The target is a DUF1330 domain-containing protein from Phenylobacterium sp.

Target sequence: MMKSFVIALGAMLLTAASAMAQPAPRNYDKESVTLVQEFQIAPGKFNTFMQDYATNQRASFEIGKKVGGILGYGVSQPITRRPGEPNLYLIITFKDLASYDRSFERADQTAIAVYGSLEKAAAAGAKRSEYATLISSRLLQNLKIVN

Starting nanobody, numbered sequentially along the chain: EVQLVESGGGLVQPGGSLRLSCAASGRTSSPYAMAWFRQAPGQEREFVAGISWSGTSTLYADSVRGRFTNSRDNSKNTLYLQMNSLRAEDTAVYYCAAQEDWIGFFGFVEKNMRYWGQGTLVTVSS

Co-folded model of the target and the binder:
């Protein structure tokens, strides 16, 4: 009688220890990738930036949506801002990191399509830099919770 | 973060040639536009040459156009500056710089360069 009870207890303890040793599965997966560029726009130049964005920069991103794996893009102002912090955020979301990397392979073709030539694209960028300073550029891996 | 190290500077006679290299290391899998700047004694740093990540979009300062050739090898993460027909006014410390090359925002302006090398001295004299 007592030998049977001991065997049953031993089997239950082994089963419990094995279950407790297993790591929990991850509750998240990688999905899209977001580029966040933070700018300081010079005083009095916000409308100038927004005109260039609406025309030239959006045209570039629309090409990327069609052929380059851009899922979406936008521009934002911070509502709350400490002194010295950026005053404009450019946000672009790519399907994945590979799509982000491949966007640079298309960059010259896109610049030619939007500006007419690489020289004109470079001149436009130089003019833009007179009033827009890139403060920070961060690439973020978006995570999706899986249940 | 990216580290940039220039090499190939030295003493050369007027009319001579030099080739500068800039090796990028660290987190170098990200595409970067790269540029050369230079600073002569007592002068502000000035743009020399820039190149897109793909290597097909290049820009040169007027003072070096036709004499200098900018190129890159992304398999080696290395930027090159071939300098021909060197003149005394080309004497300077040459700096390699990089910024994230991005669709729709392109320009080689000092304040937009995120990463800088320590510089390599080029002296052009008899």
């Amino acid at each position: 009688m007592m030998k049977s009870f001991v065997i049953a207890l031993g089997a239950m303890l082994l089963t419990a220890a094995s279950a407790m040793a297993q790591p929990a599965p991850r509750n998240y997966d990688k999905e899209s990738v977001t580029l966040v560029q933070e700018f300081q726009i010079a005083p009095g130049k916000f409308n100038t930036f927004m005109q260039d964005y609406a025309t030239n920069q959006r045209a570039s991103f629309e090409i990327g949506k069609k052929v380059g794996g851009i899922l979406g893009y936008g521009v934002s102002q911070p509502i709350t801002r400490r002194p010295g912090e950026p005053n404009l955020y450019l946000i672009i979301t790519f399907k994945d990191l590979a799509s982000y990397d491949r966007s640079f392979e298309r960059a010259d073709q896109t610049a030619i399509a939007v500006y007419g030539s690489l020289e004109k694209a470079a001149a436009a960028g130089a003019k833009r830099s007179e009033y827009a300073t890139l403060i920070s550029s961060r690439l973020l891996q978006n995570l999706k919770i899986v249940n | 973060e990216v580290q940039l190290v220039e090499s190939g500077g030295g003493l050369v006679q007027p009319g001579g040639s030099l080739r500068l290299s800039c090796a990028a290391s660290g987190r170098t899998s990200s595409p970067y536009a790269m540029a050369w700047f230079r600073q002569a004694p007592g002068q502000e740093r000035e743009f020399v040459a820039g190149i897109s990540w793909s290597g097909t979009s290049t820009l040169y300062a007027d003072s070096v156009r036709g004499r200098f050739t900018n190129s890159r090898d992304n398999s080696k993460n290395t930027l090159y500056l071939q300098m021909n027909s060197l003149r005394a006014e080309d004497t300077a410390v040459y700096y390699c710089a990089a910024q994230e090359d991005w669709i729709g925002f392109f320009g080689f302006v000092e304040k937009n360069m995120r990463y800088w090398g320590q510089g390599t001295l080029v002296t052009v004299s008899s």

All structures and binding effects here are model predictions, and experiments might show otherwise.

## Trial 1: W102S, G107E

The calculation disfavored W102S and G107E, made together in the binder's CDR3. They removed a large aromatic ring and replaced a flexible glycine with an acid. Neither design had a reliable placement on the target, so contacts could not explain the result. The starting sequence remained the template.

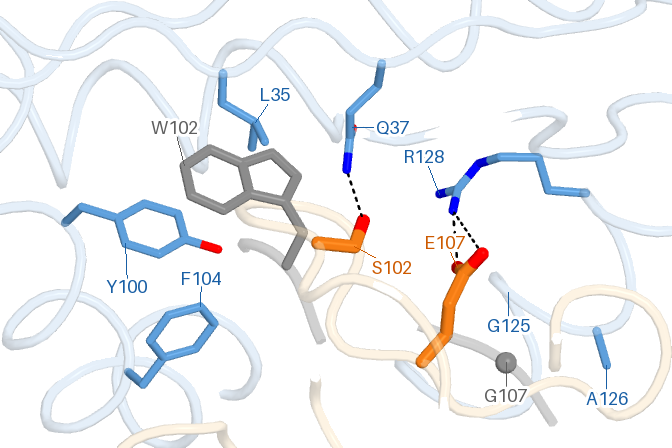
W102S and G107E near target Gln37, Phe104 and Arg128, with old side chains in gray, new ones in orange and target residues in blue. Dashes in these pictures mark polar contacts in a single prediction; the text follows the consensus of the predictions, so the two can differ.

## Trial 2: S52D

With S52D in CDR2, predicted binding was weaker. The swap exchanged a small hydroxyl for a negative charge, but the binding mode stayed too uncertain to suggest a cause. It was dropped.

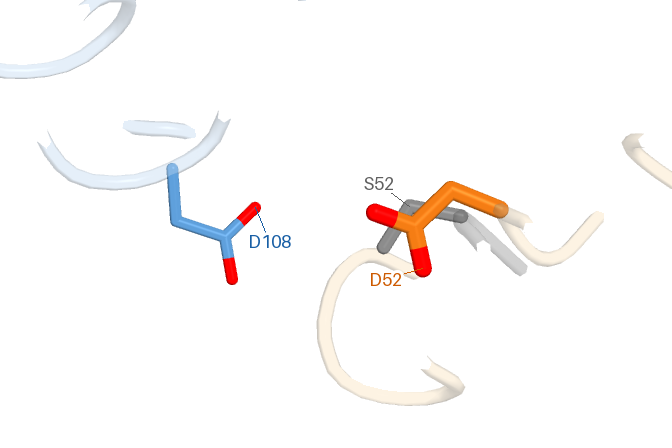
S52D with target Asp108.

## Trial 3: T56G, D101L, V109G

Combining T56G in CDR2 with D101L and V109G in CDR3 left predicted affinity about the same. Trimming two side chains and making a third hydrophobic still gave no dependable model of the complex, and the template stood.

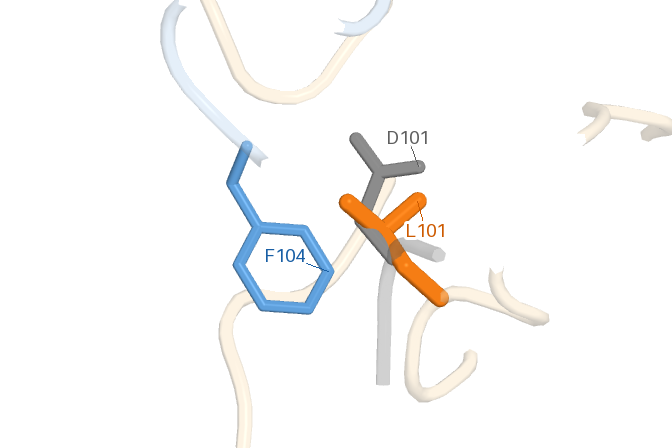
D101L with target Phe104.

## Trial 4: W53G, K111P

Predicted affinity was lower for W53G in CDR2 paired with K111P in CDR3. Glycine loosens a backbone and proline restricts it, but with the docking still unresolved, neither could be blamed. Both were discarded.

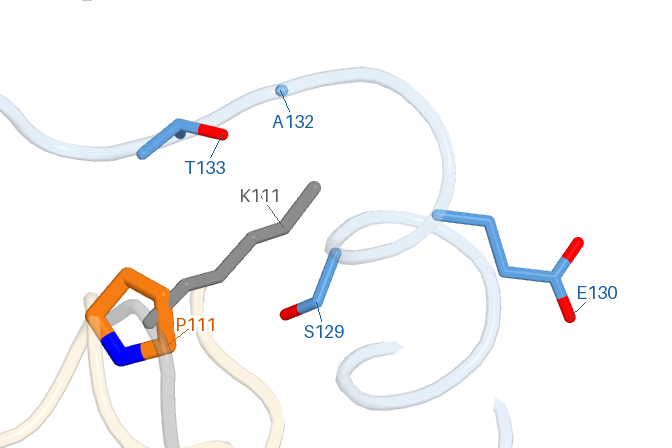
K111P with target Ser129, Glu130, Ala132 and Thr133.

## Trial 5: P31R, W53S, D101F

P31R, W53S and D101F, one in each CDR, were favored by the calculation. The binder now settled into a defined position. Its Arg31 formed a salt bridge with target Asp101 and lay against target Phe104, which its Ser53 grazed. Binder Phe101 also rested on that ring and made a backbone hydrogen bond to target Gln37.

A complementary charge and added nonpolar surface plausibly suited this patch, though no single swap could be credited. All three entered the template.

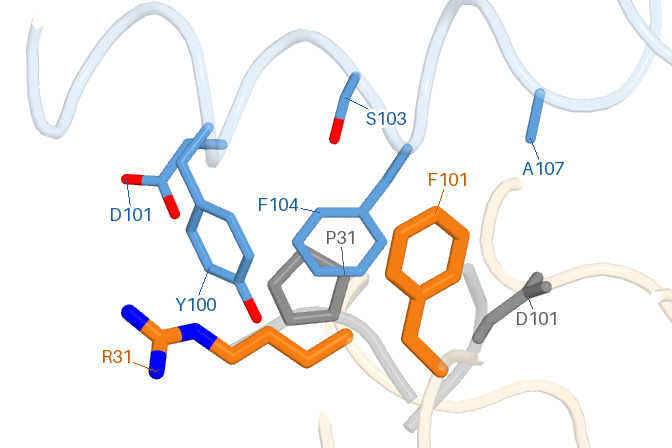
P31R and D101F with target Tyr100, Asp101, Phe104 and Ala107.

## Trial 6: S57Q

S57Q in CDR2 made little difference to predicted binding. Serine had sat against target Leu118, and the longer glutamine kept that contact while also reaching target Asp108. The extra reach brought no evident benefit, so Ser57 stayed.

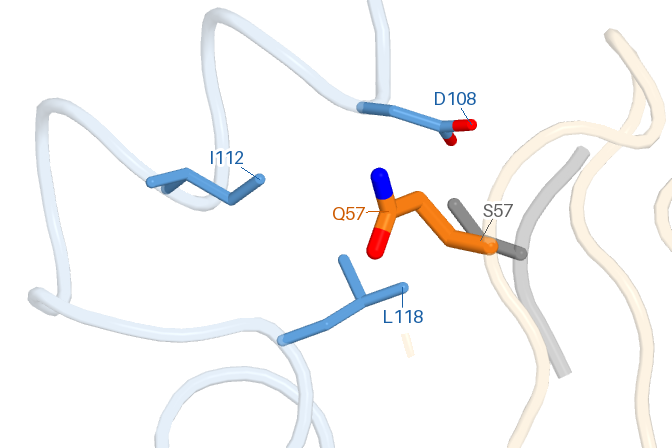
S57Q with target Asp108, Ile112 and Leu118.

## Trial 7: W102Y

Predicted affinity was essentially unchanged by W102Y in CDR3. Tryptophan had contacted target Phe39 and Leu134. Tyrosine kept Phe39, lost Leu134 and hydrogen-bonded to target Gln57, while binder Phe106 gained a backbone hydrogen bond to target Ser129. The polar gains may have offset the lost packing. The template kept Trp102.

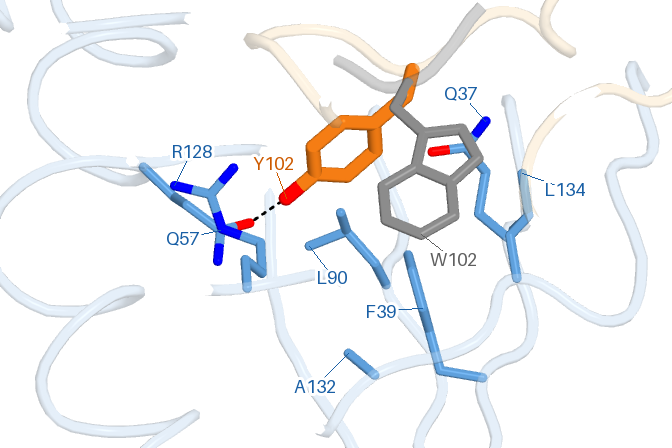
W102Y with target Phe39, Gln57 and Leu134.

## Trial 8: G104I

G104I in CDR3 gave stronger predicted binding. Glycine had only brushed target Ser60, Tyr115 and Arg128, whereas isoleucine fitted against target Gln57, Leu90 and Arg128. The branched side chain probably filled space that glycine left empty, meeting the leucine and the nonpolar stems of the polar residues. The swap was carried forward.

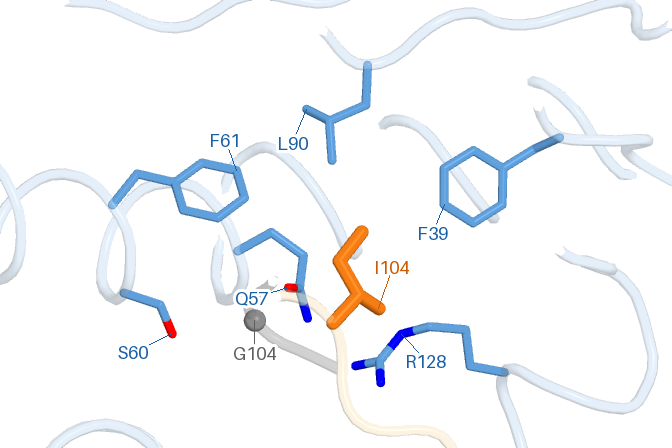
G104I with target Phe39, Gln57, Leu90 and Arg128.

## Trial 9: L59I, F106S, V109T

Predicted binding was far weaker with L59I in CDR2 plus F106S and V109T in CDR3. In the template, Leu59 lay against target Leu118 and Glu119, Phe106 against target Phe39, Arg128, Ser129 and Ala132, and Val109 against target Ala126. The variant could no longer be placed reliably.

Replacing a well-surrounded ring with serine was the likeliest cause, although the other swaps may have contributed. None was kept.

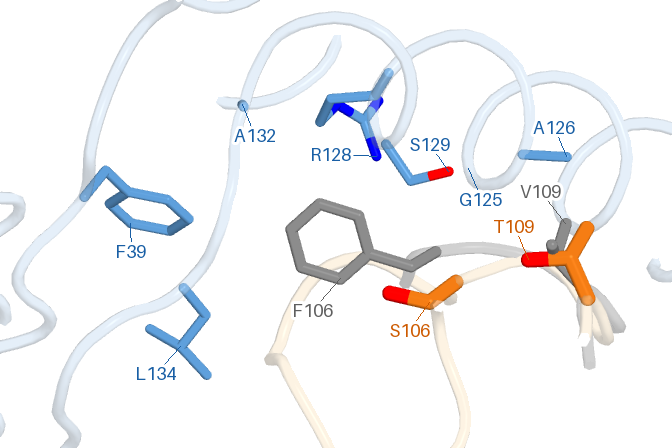
F106S and V109T with target Phe39, Ala126, Arg128, Ser129 and Ala132.

## Trial 10: S52F, G55D, F101N

The calculation had no clear preference between the template and a variant with S52F and G55D in CDR2 and F101N in CDR3. Binder position 52 traded a hydrogen bond to target Asp108 for packing against target Leu118 and Ala122. Position 55 made no lasting contact either way. Asn101 gave up phenylalanine's contact with target Ala107 and only skimmed target Gln37, Tyr100 and Phe104.

Binder Trp102 picked up Ala107 but left target Leu134, and binder Ser57 lost Leu118. Gains and losses may have canceled, and the template was retained.

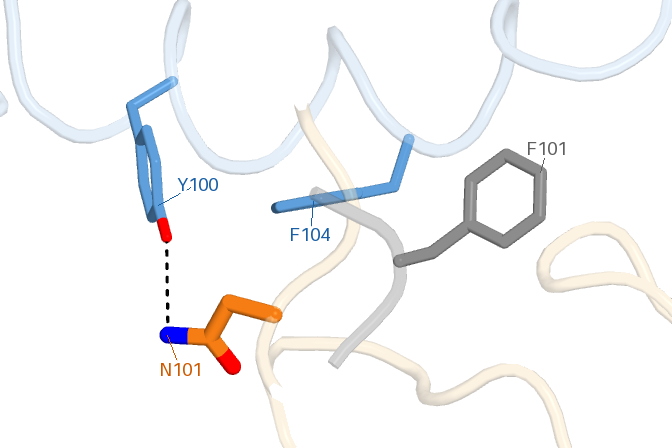
F101N with target Tyr100 and Phe104, the old binder superimposed on the new pose.

## Trial 11: S52D

On the current template, S52D in CDR2 led to higher predicted affinity. Serine had hydrogen-bonded to target Asp108; aspartate instead bonded to target Gln109 and touched target Ile112. A carboxylate is a good partner for a glutamine amide, which may have outweighed having another acid nearby.

The same swap had been disfavored in trial 2, so its value apparently depended on the changes made since. Asp52 joined the template.

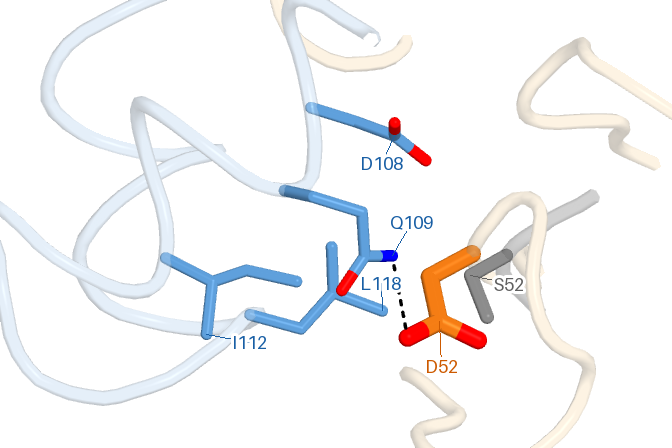
S52D with target Asp108, Gln109 and Ile112.

## Trial 12: G50L

G50L, at the start of CDR2, was disfavored by the calculation. Leucine pressed against target Leu118, which glycine had hardly reached. However, binder Ile103 lost target Leu35 and Ile92, and binder Phe105 lost target Ala111. The added bulk seemed to displace CDR3, costing more than the local contact gained. Gly50 stayed.

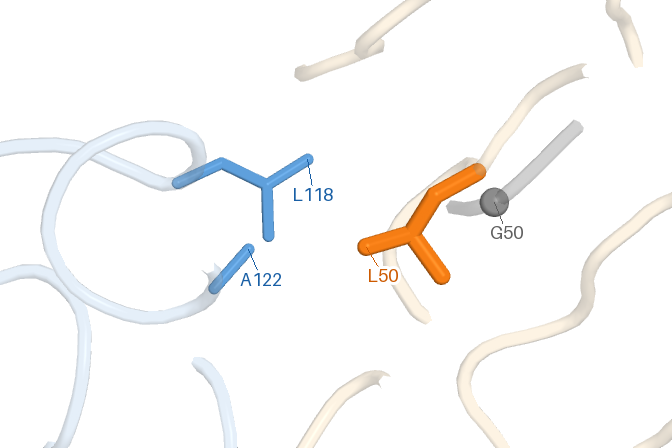
G50L with target Leu118 and Ala122.

## Trial 13: I103P, V109N

Predicted binding was stronger after I103P and V109N in CDR3. Proline kept isoleucine's contacts with target Leu35, Phe61 and Ile92 and added target Gln37. Asparagine touched target Ala126 and Ser129 more lightly than valine had.

The binder also shifted. Its Ser54 gained backbone and side-chain hydrogen bonds to target Asp108, its Phe101 moved from target Phe104 to Ala107, and its Phe105 lost target Ala111. Proline may have stiffened the loop in a useful shape, but the swaps were not tested separately. Both were adopted.

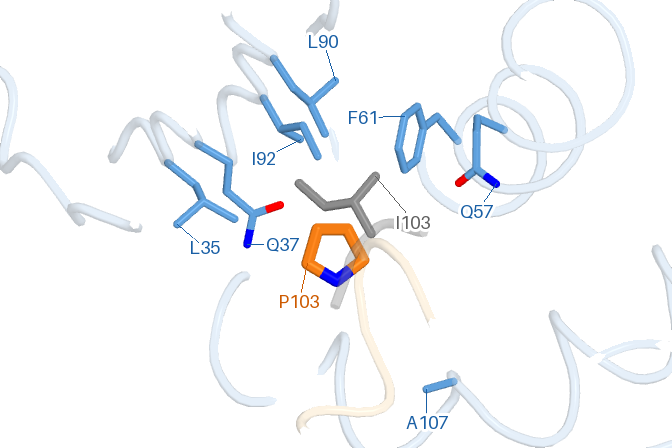
I103P with target Leu35, Gln37, Phe61 and Ile92.

## Trial 14: Q99I

The calculation favored Q99I, near the base of CDR3. Neither residue made a persistent contact with the target, so the interface did not explain the gain. Isoleucine might have supported the loop from within the binder. It became part of the template.

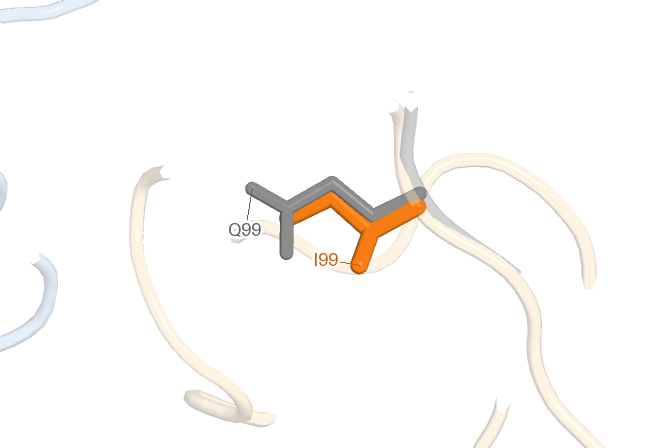
Q99I, with no target residue close enough to be drawn.

## Trial 15: S53W, F106L

With S53W in CDR2 and F106L in CDR3, predicted affinity was much lower. Binder Ser53 had held target Asp108 through backbone and side-chain hydrogen bonds, and binder Phe106 had nestled among target Phe39, Arg128, Ser129 and Ala132. After the swaps, no trustworthy binding mode remained.

Tryptophan may have crowded the polar site, and leucine may have filled the ring's place poorly; either could account for the loss. Both were rejected.

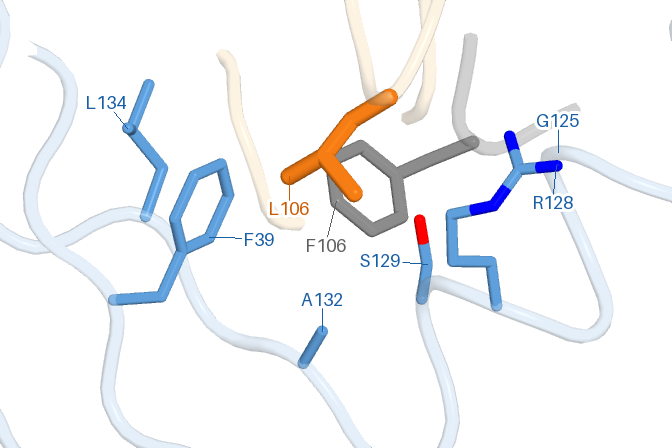
F106L with target Phe39, Arg128, Ser129 and Ala132.

## The final design and what the target wants

The best design was the template from trial 14, carrying P31R, S52D, W53S, Q99I, D101F, I103P, G104I and V109N. Its predicted binding was far stronger than that of the start, and its interface was modelled with confidence.

Final sequence: EVQLVESGGGLVQPGGSLRLSCAASGRTSSRYAMAWFRQAPGQEREFVAGIDSSGTSTLYADSVRGRFTNSRDNSKNTLYLQMNSLRAEDTAVYYCAAIEFWPIFFGFNEKNMRYWGQGTLVTVSS

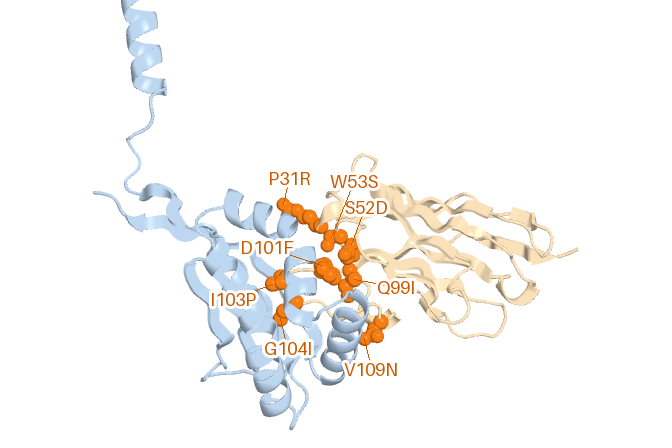
The final complex, with the target in pale blue, the binder in pale orange and side chains that differ from the start as orange spheres.

The predictions favored a hydrophobic CDR3 spread across the target's strands and helices. Binder Pro103 and Ile104 supplied compact nonpolar groups, the first against target Leu35, Phe61 and Ile92, the second against target Phe39 and Leu90. Aromatic rings surrounded them: binder Phe101 by target Ala107 and Ala111, Trp102 by target Phe61, Ile70 and Phe104, Phe105 by target Ala121 and Ala122, and Phe106 by target Phe39 and Ala132. Binder Leu59 and Phe108 covered target Leu118. Away from the target, isoleucine was preferred to glutamine at binder position 99.

Around this core, the favored design had matched polar partners. Binder Arg31 paired with target Asp101, the small hydroxyls of binder Ser53 and Ser54 bonded to target Asp108, and binder Asn109, Lys111 and Asn112 bonded to target Ser129. Asp52 helped only in context and ended up close to the like charge of target Asp108, so it was no general case for acids there.

The predictions argued against bulk at binder position 50. They also cautioned against shrinking Phe106 or returning tryptophan to position 53, although those large losses came from combined swaps. Added contacts counted for little when they came at the expense of CDR3 packing.